# Designing a nanobody against DsrE

The target is the sulfur reduction protein DsrE from a Candidatus Bathyarchaeota archaeon.

Target sequence: MIVLSSSKHLTIILLSSPESQNASISLKIAGKAVDKGYMVKLFLHGEAVGIARVNDPRFNSTLKTLIDKGVEVRVCAQCAAARGYVDNDLKSRELNEKIIIGGFSDLATYLKVSDKVLSIS

Starting nanobody: EVQLVESGGGQVETGGSLRLSCQASGSTFIALENAWFRQRPGKEREFVATIYSEGDATTYGSSVKGRFTISRDNAKSTVYLQMNSLKPEDTAVYYCYAVYNDEASWGQGTQVTVSS

Modelled complex:
Amino acid sequence: MIVLSSSKHLTIILLSSPESQNASISLKIAGKAVDKGYMVKLFLHGEAVGIARVNDPRFNSTLKTLIDKGVEVRVCAQCAAARGYVDNDLKSRELNEKIIIGGFSDLATYLKVSDKVLSIS
Amino acid sequence: EVQLVESGGGQVETGGSLRLSCQASGSTFIALENAWFRQRPGKEREFVATIYSEGDATTYGSSVKGRFTISRDNAKSTVYLQMNSLKPEDTAVYYCYAVYNDEASWGQGTQVTVSS
Repeated sequence: MIVLSSSKHLTIILLSSPESQNASISLKIAGKAVDKGYMVKLFLHGEAVGIARVNDPRFNSTLKTLIDKGVEVRVCAQCAAARGYVDNDLKSRELNEKIIIGGFSDLATYLKVSDKVLSIS
Repeated sequence: EVQLVESGGGQVETGGSLRLSCQASGSTFIALENAWFRQRPGKEREFVATIYSEGDATTYGSSVKGRFTISRDNAKSTVYLQMNSLKPEDTAVYYCYAVYNDEASWGQGTQVTVSS
């Protein structure tokens, strides 16, 4: 056992449209990283917030699998509101219930503590 | 500097229960996130459970969902993992993990052994 204290933290910032190959590739990277023991944070901004829609058959099953593996998924609150996915209280029936809406200030902390950061647009 | 110390590991028979504790020292703030991971013999470290400070949301690995419960007591700076209906495949070193505003920390691990 070489060093148990070394950090295995990956933050992924995804801005790509759900229509982009980058969206599906980013979810695959997250899955492989968490399988290798990374603590993975996935932040969805801009058009990427559409990936988190609970009834989207392209991503719904994949996101549930990632969340069950410990990938934290967050969506930009302003981006979600602009697209009508959340109400005035930032509540949503359009987005997966396990997804965290907001928390942009936490992104700065996760960027600071991450070993790797990927920004995909 | 935050230090995390796990306790509560040990040996238990299949079907039994254990409660792991993780106490933080060196911080006056509540963690943004607390988690448990485990490393089974010959396997990569894998996710077990997470509890987030925002909304107290919890997430569980599929192999432990319904059997394990993560909780925390902020007054004691302690995070718990209640492990019920234990199986031999739950045998692993269990590590606690926490994220604070300026650092992420891991504990040293505690061994859990589930015998047939």

All structures and binding effects here are computed rather than measured, and they may be mistaken.

Step 1. The substitution Y97->G, in the nanobody's CDR3 loop (numbering is sequential along each chain), is predicted to destabilize the complex. The tyrosine donates or accepts a hydrogen bond at target H9 and rests against target M39. Glycine has no side chain for either job and makes the backbone more flexible, which may be why the variant has no reliable placement on the target. The starting design remains the incumbent, the best so far.

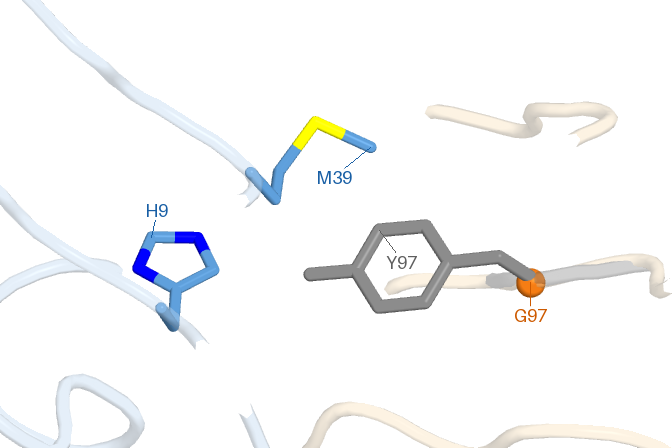
Y97->G overlaid on the earlier design's pose, with the old side chain in gray, the new residue in orange, and target H9 and M39 in blue. Each close-up shows one of several predicted models, with close polar atoms joined by dashes; the description keeps to bonds found in a majority of the models.

Step 2. With A57->L in CDR2, the modelled interface deteriorates. The alanine has no consistent contact with the target, and the binding position becomes uncertain with the larger leucine. The contacts do not explain this result, and the incumbent is unchanged.

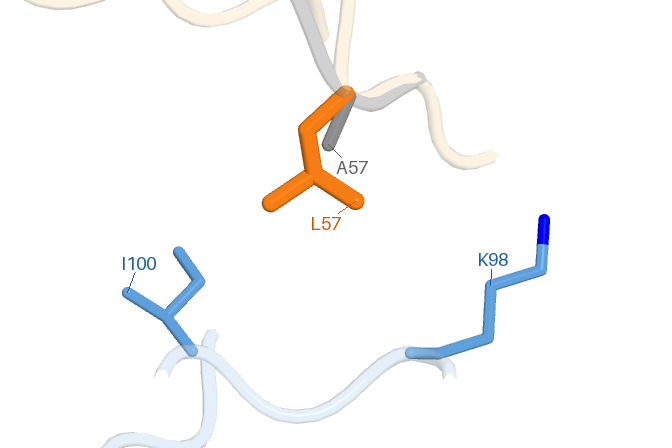
A57->L overlaid on the earlier design's pose, with target K98 and I100.

Step 3. A104->V, in CDR3, is predicted to stabilize the complex. Alanine only grazes target V113, whereas valine sits against both V113 and target H9. Its branched, nonpolar side chain probably fills space that alanine leaves open, burying more surface. The V104 design becomes the incumbent.

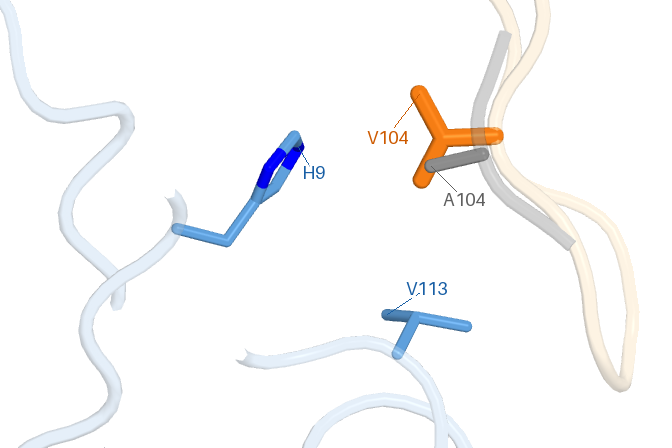
A104->V beside target H9 and V113.

Step 4. N101->Y, also in CDR3, makes the modelled interface deteriorate sharply. In the incumbent, the asparagine just brushes target T109 and K112, and with tyrosine no dependable arrangement of the complex emerges. A large ring may be hard to fit beside this target helix, since a light contact need not mean there is room to grow. N101 stays.

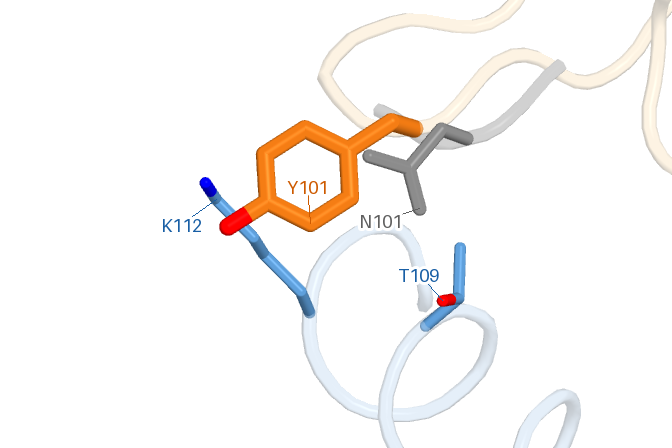
N101->Y with target T109 and K112.

Step 5. In CDR1, L32->Y is predicted to destabilize the complex severely. The leucine lies against D106, T109 and Y110 on a target helix, while the tyrosine variant cannot be placed with confidence. Tyrosine is longer, flatter and polar at its tip, so it may fit poorly on a surface that suits a compact, branched side chain. The incumbent keeps L32.

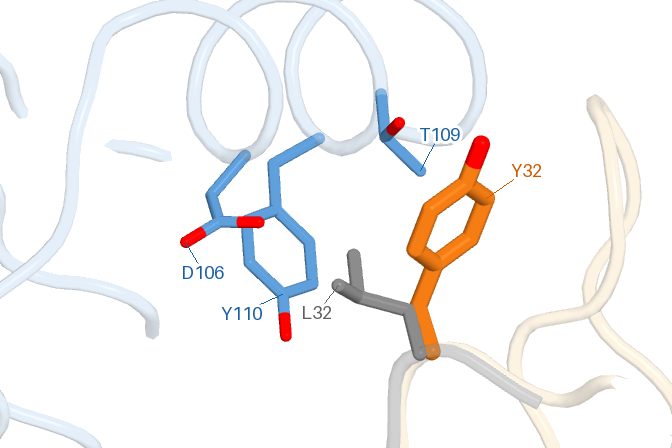
L32->Y with target D106, T109 and Y110.

Step 6. The modelled interface deteriorates greatly with V104->L in CDR3. Valine's packing against target H9 and V113 gives way to an uncertain binding position. Leucine is also hydrophobic, but it is a carbon larger and branches farther from the backbone, which suggests that size and shape matter here. V104 is retained.

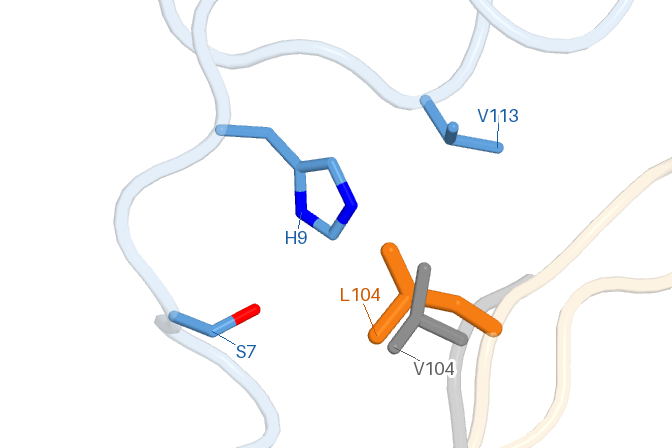
V104->L with target S7, H9 and V113.

Step 7. At the same position, V104->F is predicted to destabilize the complex. An aromatic ring replaces the valine that meets target H9 and V113, and the model again finds no trustworthy fit. With alanine, leucine and phenylalanine all behind valine, the site seems to prefer a small branched group. Bulk alone is unlikely to be the explanation, because phenylalanine costs less than leucine. The incumbent stands.

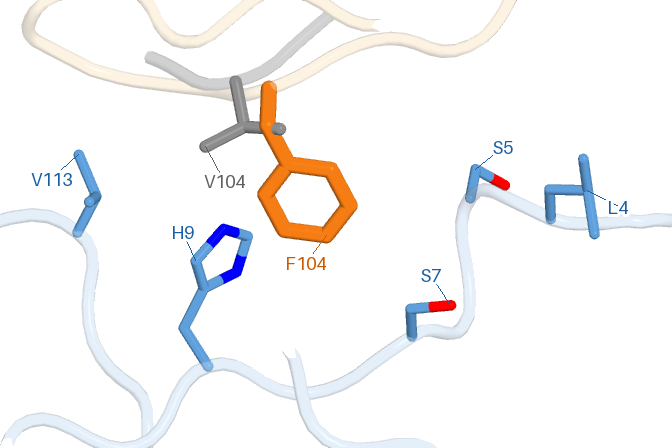
V104->F among target L4, S5, S7, H9 and V113.

Step 8. After Y52->T in CDR2, the modelled interface deteriorates badly. The tyrosine lies across E72 and I100 on the target's strands, and the threonine variant has no well-defined position. Threonine keeps a hydroxyl group but lacks the ring's reach and broad face, which are probably what this patch needs. Y52 stays.

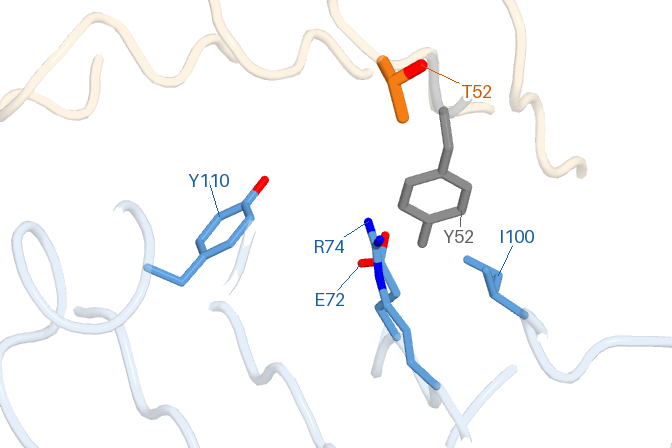
Y52->T with target E72, R74, I100 and Y110.

Step 9. L32->E, in CDR1, is predicted to destabilize the complex strongly. Leucine covers target D106, T109 and Y110, while glutamate leaves the docking unresolved. In the incumbent's arrangement, its negative charge would sit near that of target D106 and be partly shielded from water, both plausible penalties. The substitution is dropped.

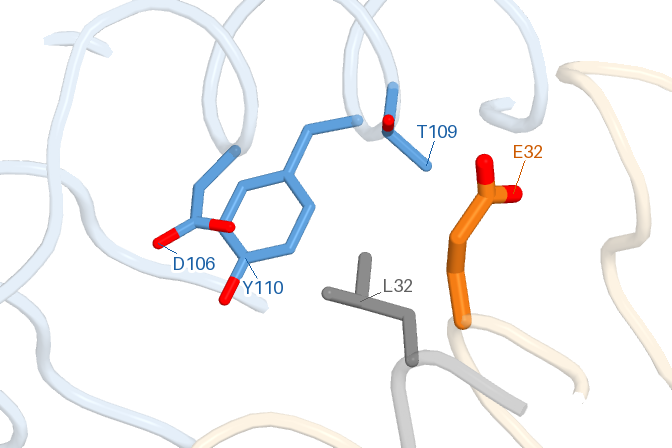
L32->E with target D106, T109 and Y110.

Step 10. With G55->R in CDR2, the modelled interface improves. Glycine makes no lasting contact, but arginine forms a hydrogen bond to the backbone of target I101. Next door, nanobody E54 gains packing against target I100. Arginine's length and hydrogen-bond donors suit it to reaching an exposed backbone carbonyl, though the benefit could also come from a shift in the loop. The new incumbent carries R55 and V104.

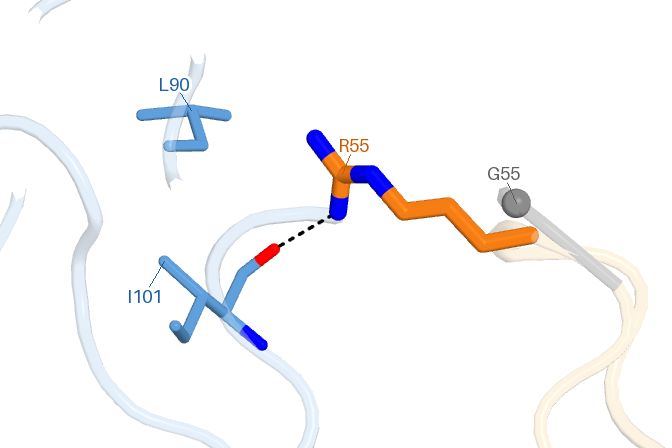
G55->R with target L90 and I101.

Step 11. Back in CDR1, L32->H is predicted to destabilize the complex. In this incumbent, leucine rests on target D106 and T109. Histidine keeps that packing and adds hydrogen bonds to both residues, so the contacts alone do not account for the loss. One possibility is that the new bonds fail to repay the cost of pulling a polar ring out of water. L32 is kept.

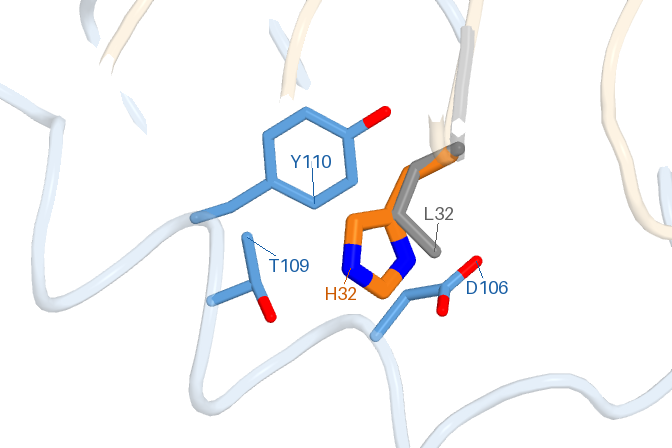
L32->H with target D106, T109 and Y110.

Step 12. N101->D in CDR3 leaves the modelled interface essentially unchanged. The asparagine has no persistent target contact in this incumbent, while the aspartate variant makes a backbone hydrogen bond with target K112. The two side chains are nearly the same size, which may be why aspartate is tolerated where tyrosine is not. With no clear gain, the incumbent keeps N101.

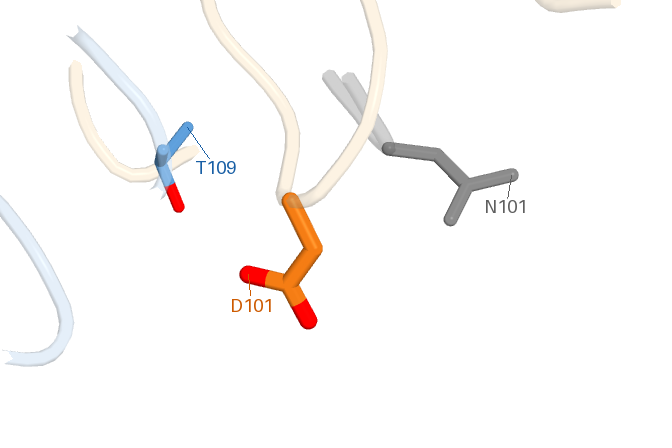
N101->D near target T109.

Step 13. The CDR1 substitution E33->M is predicted to destabilize the complex by a wide margin. The glutamate forms a salt bridge with target K41 and a hydrogen bond with target Y110, although it also lies near the negative charge of target E72. Methionine removes the repulsion along with the attractions, and the variant finds no convincing placement. The polar pairings appear to be worth much more than the nearby like charge costs, and E33 stays.

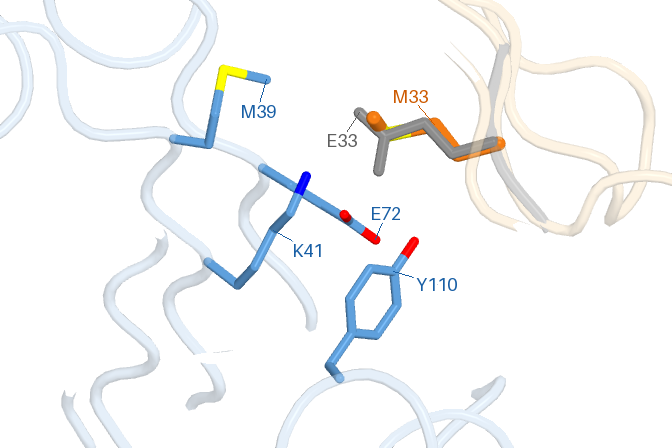
E33->M overlaid on the earlier design's pose, with target M39, K41, E72 and Y110.

Step 14. A57->L in CDR2 comes up again, now on the current incumbent, and the modelled interface improves greatly. Alanine only skims target I100, whereas leucine presses against target K98, whose long hydrocarbon stem can offer a nonpolar surface. Elsewhere, nanobody framework residue Y95 loses its contact with target L4. The only differences from the variant in step 2 are V104 and R55. Nearby R55 may position the loop so that leucine can pack, but no variant separates its influence from that of V104. A substitution's predicted effect can thus reverse with its background. L57 joins the incumbent.

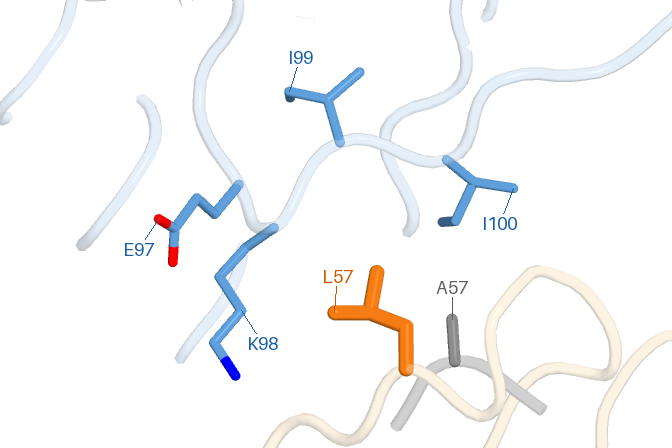
A57->L with target E97, K98, I99 and I100.

Step 15. Y100->M, in CDR3, is predicted to stabilize the complex. The tyrosine makes only glancing contact with target T109, and methionine has no regular partner on the target at all. The contacts leave the gain unexplained, although an effect on the loop's own shape is possible. M100 is carried forward.

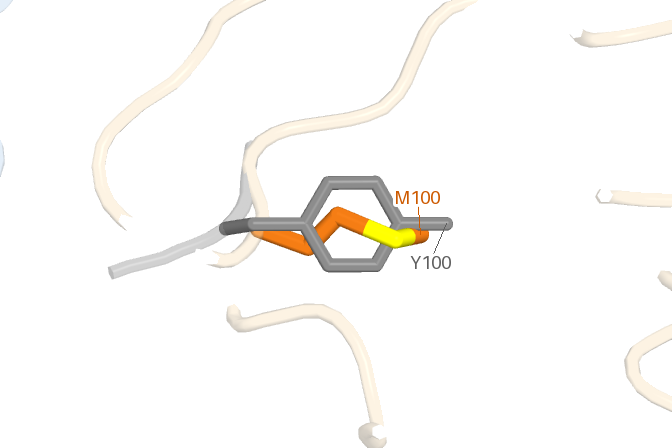
Y100->M, with no target residue close enough to be drawn.

Step 16. With L32->F in CDR1, the modelled interface deteriorates. Phenylalanine still meets target D106 and T109 but gives up leucine's contact with target Y110. Hydrogen bonds also disappear between nanobody R55 and the backbone of target I99, its partner in this incumbent, and between nanobody D102 and target T109. The ring may nudge the nanobody enough to disturb the other loops. The incumbent keeps its leucine.

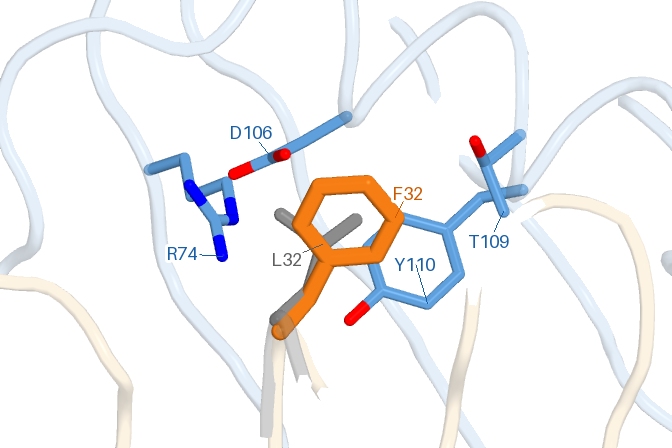
L32->F with target R74, D106, T109 and Y110.

The best design overall is the incumbent from step 15, which combines G55->R, A57->L, Y100->M and A104->V. Its interface is modelled with confidence and is greatly improved over the starting one.

Final nanobody: EVQLVESGGGQVETGGSLRLSCQASGSTFIALENAWFRQRPGKEREFVATIYSERDLTTYGSSVKGRFTISRDNAKSTVYLQMNSLKPEDTAVYYCYAVMNDEVSWGQGTQVTVSS

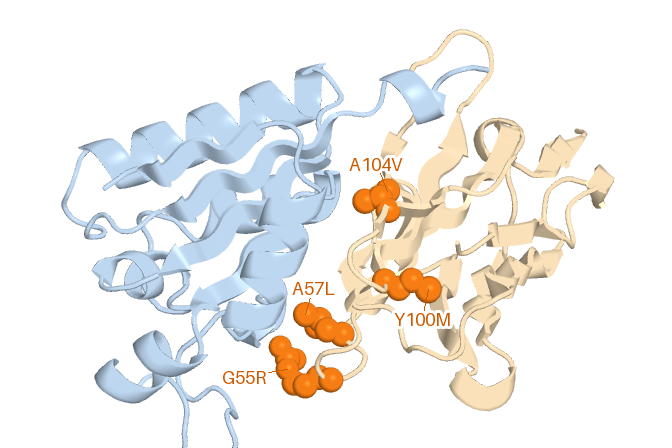
The whole final complex, with the target in pale blue, the nanobody in pale orange, and the side chains that differ from the start as orange spheres.

Against this target, the predictions favor closely fitted packing supported by specific polar contacts. In CDR1, that means leucine at position 32, against the target helix bearing D106, T109 and Y110, and glutamate at 33 to pair with target K41 and Y110. In CDR3, they favor tyrosine at 97 for hydrogen bonding to target H9 and packing on target M39, and a small branched valine at 104 against target H9 and V113. Methionine is preferred to tyrosine at 100, for no reason evident in the contacts.

In CDR2, the predictions favor an aromatic ring at 52 over target E72 and I100, and a long hydrogen-bond donor at 55 to reach the target's backbone. With R55 and V104 present, they also favor leucine at 57, which lies against target K98 and I100 in the final model. The nanobody framework takes part too, including F37, F47 and a salt bridge from K65 to target D68, but no step tests those positions.

The changes to avoid, by these predictions, are aromatic or charged replacements for nanobody L32, side chains larger than valine at 104, a bulky ring at 101, and loss of the charge at 33 or the tyrosines at 52 and 97. Added hydrogen bonds do not by themselves improve predicted binding, and they seem most useful when the existing fit is preserved.